Interviewer: The target is a DUF7344 domain-containing protein from Haladaptatus, and the site is a mostly helical surface with an adjoining loop. The binder is a nanobody.

Target: MDCEPTNTSQRADSSPSPNLSLDTIFDTLSHSYRRLILSYLSQTENDLATIDDLVTVISKHESETETRMQCTQDDTVRVALQHNHLPKLDDAGVIEFDTRSETIRYWSHPKMEKYLSIIET

Starting binder: QVQLQESGGGLVQPGSSLRLSCAASGFILSFFNMHWVRQAPGKGPEWVSIIIGLSGTTNYATSVKGRFSISRDNPSKTLYLQMNSLRPEDSAVYYCARNKKAGSPEYDPDKLAYRGQGTQVTVSS

Predicted structure:
């Protein structure tokens, strides 16, 4: 189902698209958890993380950035990731979440990373 | 741009304490494993200590375990090394360093990112 061949033997929607719609980009970047997740994933060596890694990223960053007592428990963050944020990132094509291994694979998109870097300045 | 600047060294007597500081900027400190590495004259770099970015777990070279303590303050973007019970063999230039990527730690001093000139610690009898 590839519209244009890109030197792959398999088409599928499996071919990553370099362009996401602006609506998808802004929706993806509209929540701090998703911005933190993408910021972290983009800086890993293998584009991989576990859900436990991401829970820690969010919990530590909120506690350390706000300098206030962390009120959000790791279980609450984990639920929000599993039911909201990871599915949304998956639907946008920026990650793949393997629920059995609880591993997240990041798929970079240059335009998404550009807007992310602008917001984080 | 990633920046690291060491300070707090000096000339002290054996048994004294010093606290080294490393001012960091250009990155989110808690994402990265941070290290202290030291280099004595005529010697290769020696890994001293790590604080793991996500977990905050610390580890130390055998030669300093029990005497040195690594810590960080993410709001002020500062890494510390508290050095107690200093010995003449601790004399060196001390550098803070970051893993080049987030995630798994790298302990080889030659593969870490350095950005500062280091701070001299001299322990003389």

How do they meet?

Designer: Numbering each chain sequentially, the binder's Phe31 in CDR1, Leu54 in CDR2 and Ala102 in CDR3 gather around target Tyr40, while framework residues Asn74 and Pro75 meet target Glu64. All structures and binding changes here are computed, not measured. Each mutant is compared with the parent, the best design so far.

Interviewer: Is L54N a help, a hindrance or neither?

Designer: A large predicted hindrance. Binder Leu54 rests against target Tyr40, Asp53, Thr56 and Val57, whereas the mutant has no reliable placement. Polar asparagine probably suits this partly hydrophobic patch poorly.

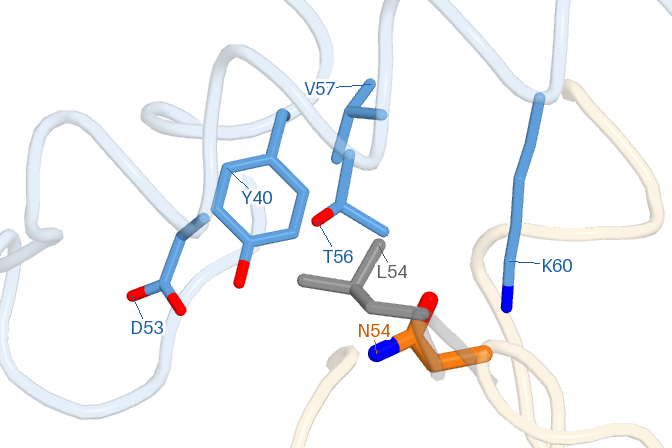
L54N, with the old side chain gray, the new one orange, and target Tyr40, Asp53, Thr56, Val57 and Lys60 blue. Each close-up shows one of several predicted models, with close polar atoms joined by dashes; some don't hold up in repeat predictions, and the text doesn't count them.

Interviewer: If L54Y were the only difference, would binding stay the same?

Designer: No, it is predicted to fall sharply. No dependable pose emerges, perhaps because tyrosine's ring is too bulky for the space leucine fills.

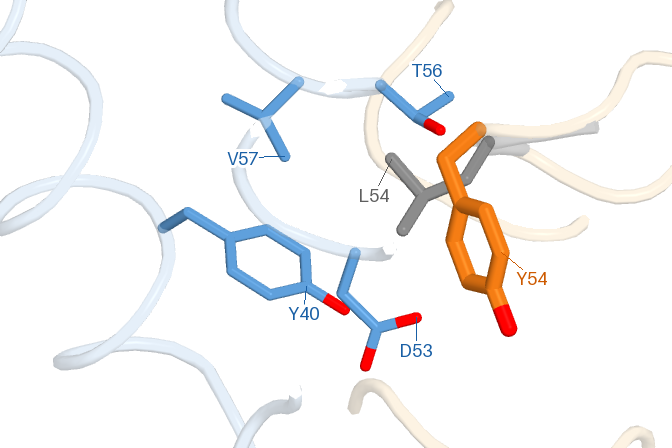
L54Y laid onto the parent's pose, beside target Tyr40, Asp53, Thr56 and Val57.

Interviewer: Is A102Y affinity-enhancing, affinity-reducing or neutral?

Designer: Strongly affinity-reducing, as modelled. Binder Ala102 touches target Tyr40 and makes a backbone-to-backbone hydrogen bond with target Gln43. The mutant's placement is uncertain; such a close approach may leave no room for a ring.

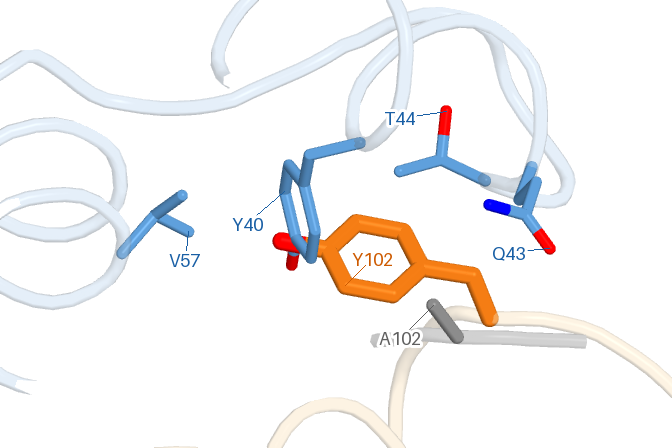
A102Y laid onto the parent's pose, near target Tyr40, Gln43, Thr44 and Val57.

Interviewer: True or false: L54M would outperform the parent.

Designer: False, it is expected to underperform badly, and it finds no convincing pose. Methionine is hydrophobic too, so leucine's compact, branched shape may matter against target Tyr40 and Val57.

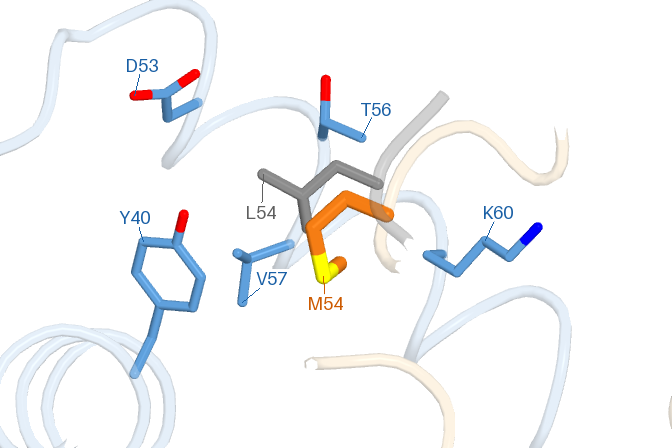
L54M among target Tyr40, Asp53, Thr56, Val57 and Lys60.

Interviewer: After I28L, does the binder attach better?

Designer: No, far less well in the prediction. Binder Ile28, in CDR1, only grazes target Ser39, yet moving its branch point leaves the complex unresolved. That faint contact doesn't explain the loss.

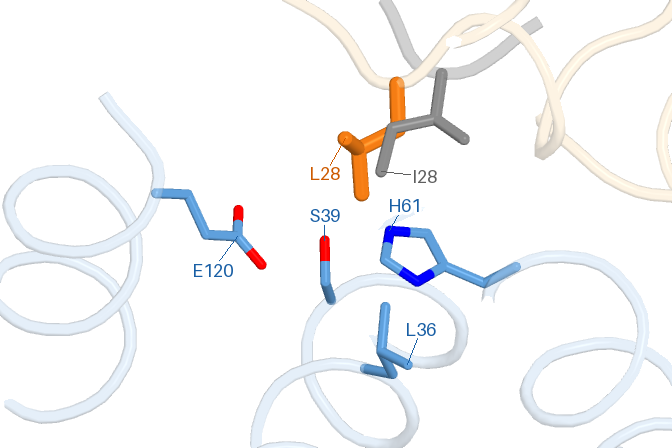
I28L with target Leu36, Ser39, His61 and Glu120.

Interviewer: What's the outcome of K101Y?

Designer: A large predicted improvement. In CDR3, binder Lys101 lies against target Glu45; tyrosine covers both Thr44 and Glu45, and binder Ala102 gains packing against target Gln43. The broad ring may seat CDR3 better on the target's loop. This mutant becomes the parent.

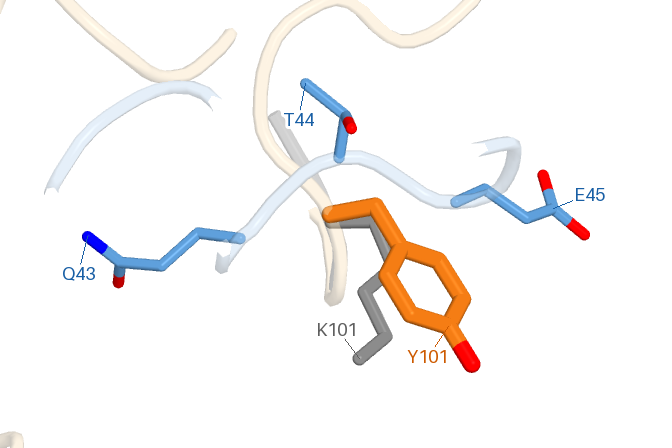
K101Y beside target Gln43, Thr44 and Glu45.

Interviewer: What's your verdict on A102Q?

Designer: A major hindrance to modelled binding. Alanine now nestles against target Tyr40 and Gln43, while the glutamine mutant cannot be placed reliably. Its longer side chain probably crowds that junction.

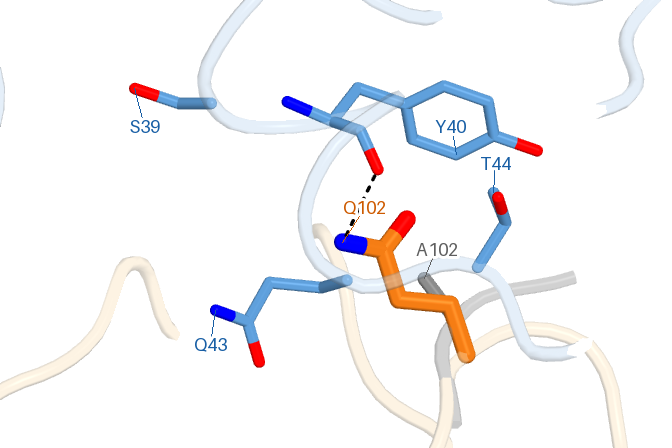
A102Q with target Ser39, Tyr40, Gln43 and Thr44.

Interviewer: Would L54N leave this parent's binding unchanged?

Designer: No, predicted binding decreases. Leucine's close packing gives way to glancing contacts with target Tyr40, Thr56, Val57 and Lys60, suggesting that asparagine cannot replace its nonpolar surface.

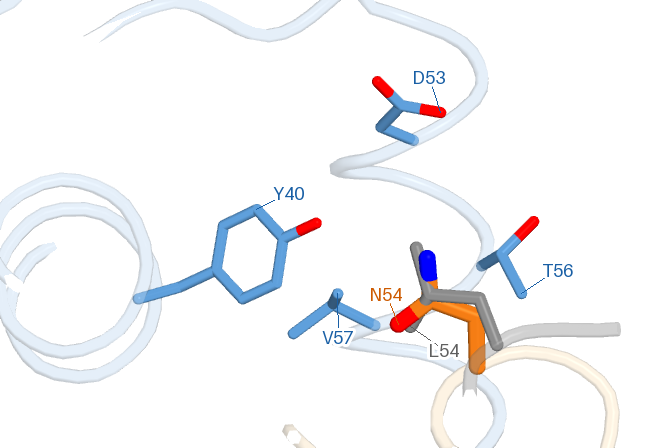
L54N beside target Tyr40, Asp53, Thr56 and Val57.

Interviewer: How would you classify Y101D?

Designer: Affinity-reducing, by prediction. Aspartate loses tyrosine's contact with target Thr44. It still touches target Glu45, but that brings two negative charges together, which probably adds a penalty.

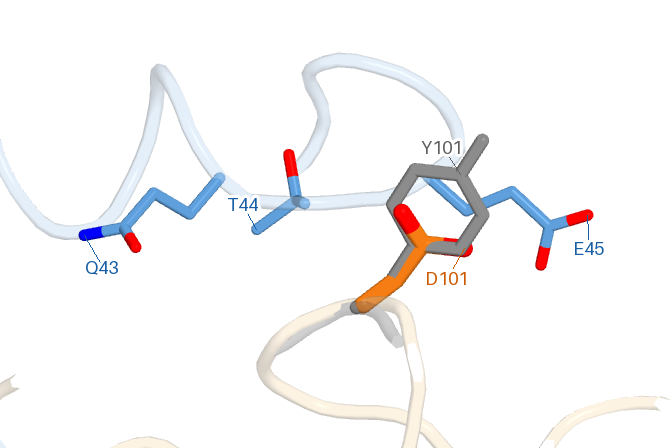
Y101D near target Gln43, Thr44 and Glu45.

Interviewer: True or false: Y101Q would beat the parent.

Designer: False, its computed binding is far weaker. Glutamine keeps the contacts with target Thr44 and Glu45 and adds a hydrogen bond to Glu45's backbone, so the contacts don't account for the drop. An extra hydrogen bond is no guarantee of a gain.

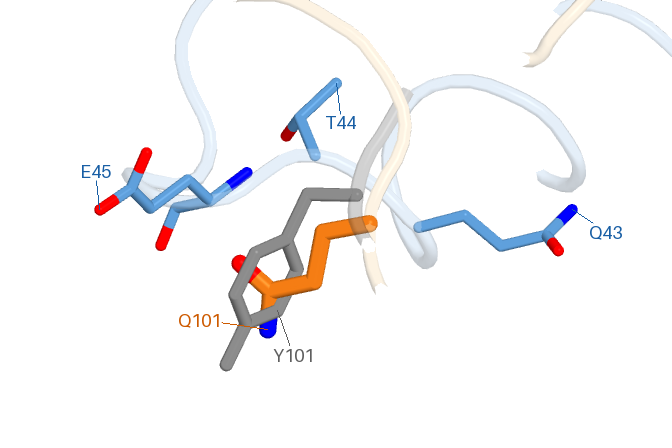
Y101Q with target Gln43, Thr44 and Glu45.

Interviewer: Does G103I make the binder attach better?

Designer: No, it is predicted to attach much less well. Binder Gly103, in CDR3, just brushes target Tyr40, and isoleucine yields no trustworthy pose. The loop may need glycine's small size or backbone freedom.

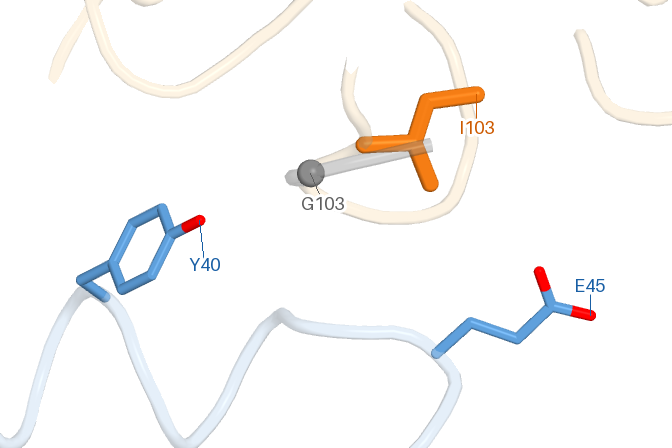
G103I near target Tyr40 and Glu45.

Interviewer: What does F31W do to binding?

Designer: It brings a predicted improvement. The parent's Phe31 contacts target Leu36, Ser39, Tyr40 and Val57, and tryptophan keeps all but Leu36. Its larger ring may cover that helical surface more snugly, though the contacts alone don't show why it wins. The new parent carries both Trp31 and Tyr101.

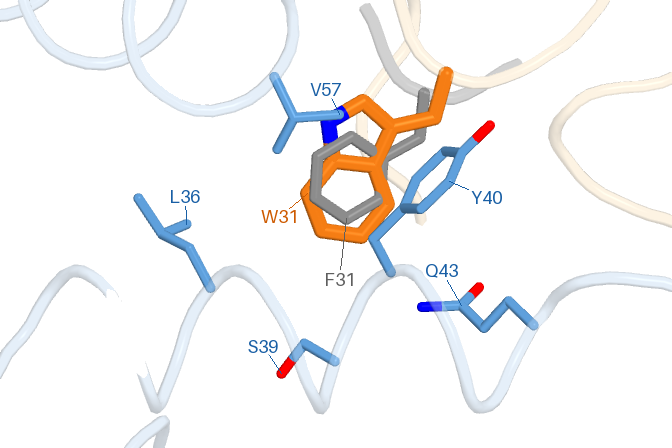
F31W among target Leu36, Ser39, Tyr40, Gln43 and Val57.

Interviewer: Does A102H help, hinder or do neither?

Designer: It greatly hinders predicted binding. The binder adopts a different pose, in which histidine meets target Ser39, Leu116 and Ser117, with a backbone hydrogen bond to Ser117 and another hydrogen bond to target Glu120. These apparently cannot replace alanine's fit against target Tyr40 and Gln43.

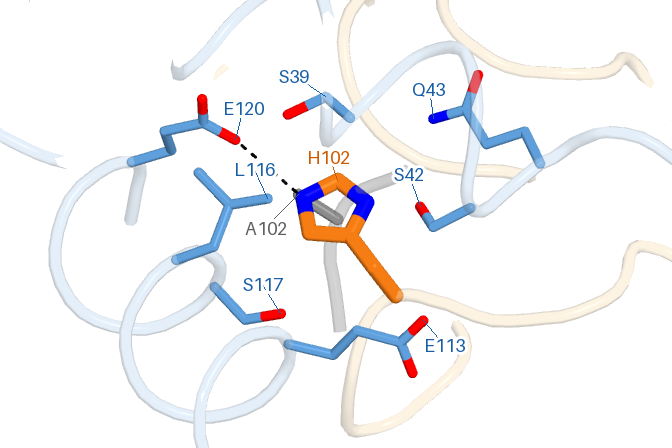
A102H with the parent laid onto the new pose, near target Ser39, Gln43, Leu116, Ser117 and Glu120.

Interviewer: With Y101V as the only mutation, would binding hold steady?

Designer: No, it is expected to drop steeply, and the pose becomes uncertain. Short, branched valine probably cannot span target Thr44 and Glu45 as tyrosine does.

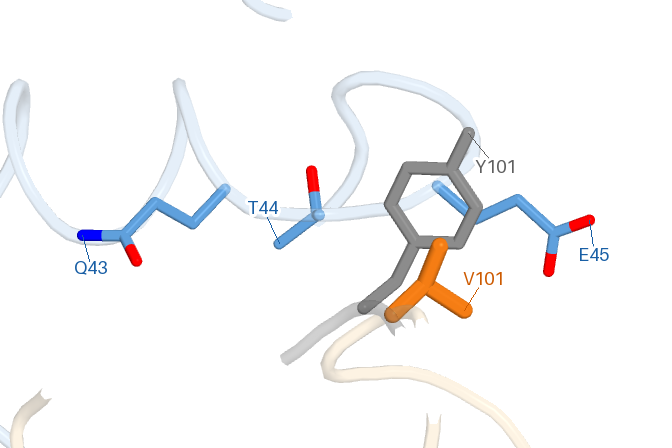
Y101V laid onto the parent's pose, beside target Gln43, Thr44 and Glu45.

Interviewer: Is A102S enhancing, reducing or neutral?

Designer: It strongly reduces computed affinity. Serine keeps alanine's contacts with target Tyr40 and Gln43 and adds a hydrogen bond to Gln43's backbone. The contacts leave the loss unexplained, though burying a polar hydroxyl may cost more than that bond repays.

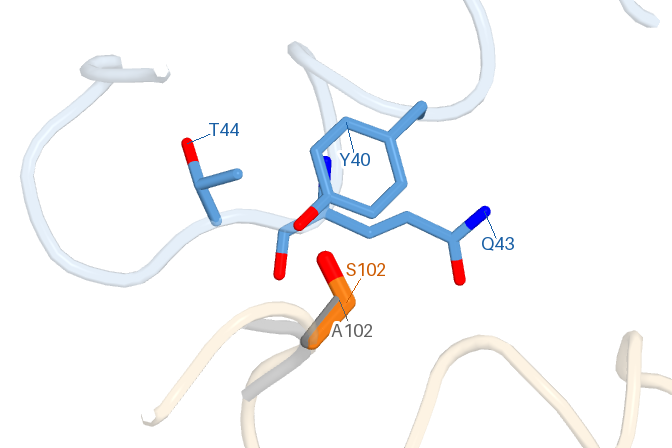
A102S beside target Tyr40, Gln43 and Thr44.

Interviewer: Which design ranks highest overall?

Designer: The one carrying F31W and K101Y. It is predicted to bind far better than the start, and its interface is modelled with confidence.

Its sequence: QVQLQESGGGLVQPGSSLRLSCAASGFILSWFNMHWVRQAPGKGPEWVSIIIGLSGTTNYATSVKGRFSISRDNPSKTLYLQMNSLRPEDSAVYYCARNKYAGSPEYDPDKLAYRGQGTQVTVSS

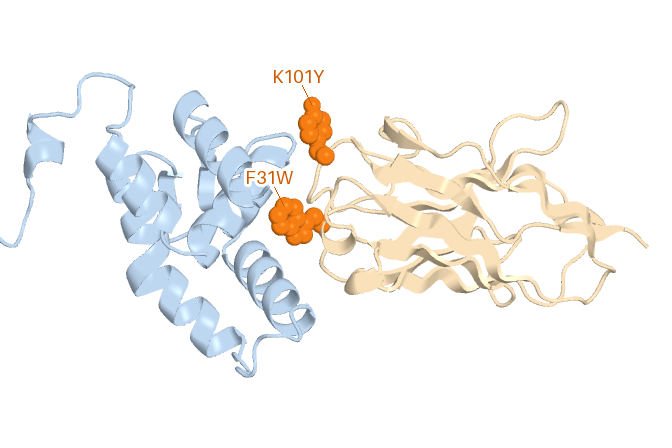
The final complex, with the target pale blue, the binder pale orange, and the changed side chains, Trp31 and Tyr101, as orange spheres.

Interviewer: What does this target want from a binder?

Designer: The predictions favor aromatic rings at two binder positions: tryptophan at 31, against target Ser39, Tyr40 and Val57, and tyrosine at 101, across target Thr44 and Glu45. They prefer branched, hydrophobic leucine at 54 and small, nonpolar alanine at 102, whose backbone bonds to target Gln43. Binder Phe32 also meets Gln43, and binder Asn74 and Pro75 meet target Glu64, though no mutant tests their importance.

They also favor keeping binder Ile28 and Gly103, and avoiding bulk or polarity at 102, a polar, aromatic or unbranched replacement at 54, and a charged or smaller side chain at 101. At this site, modelled binding seems to depend more on close fit than on added hydrogen bonds.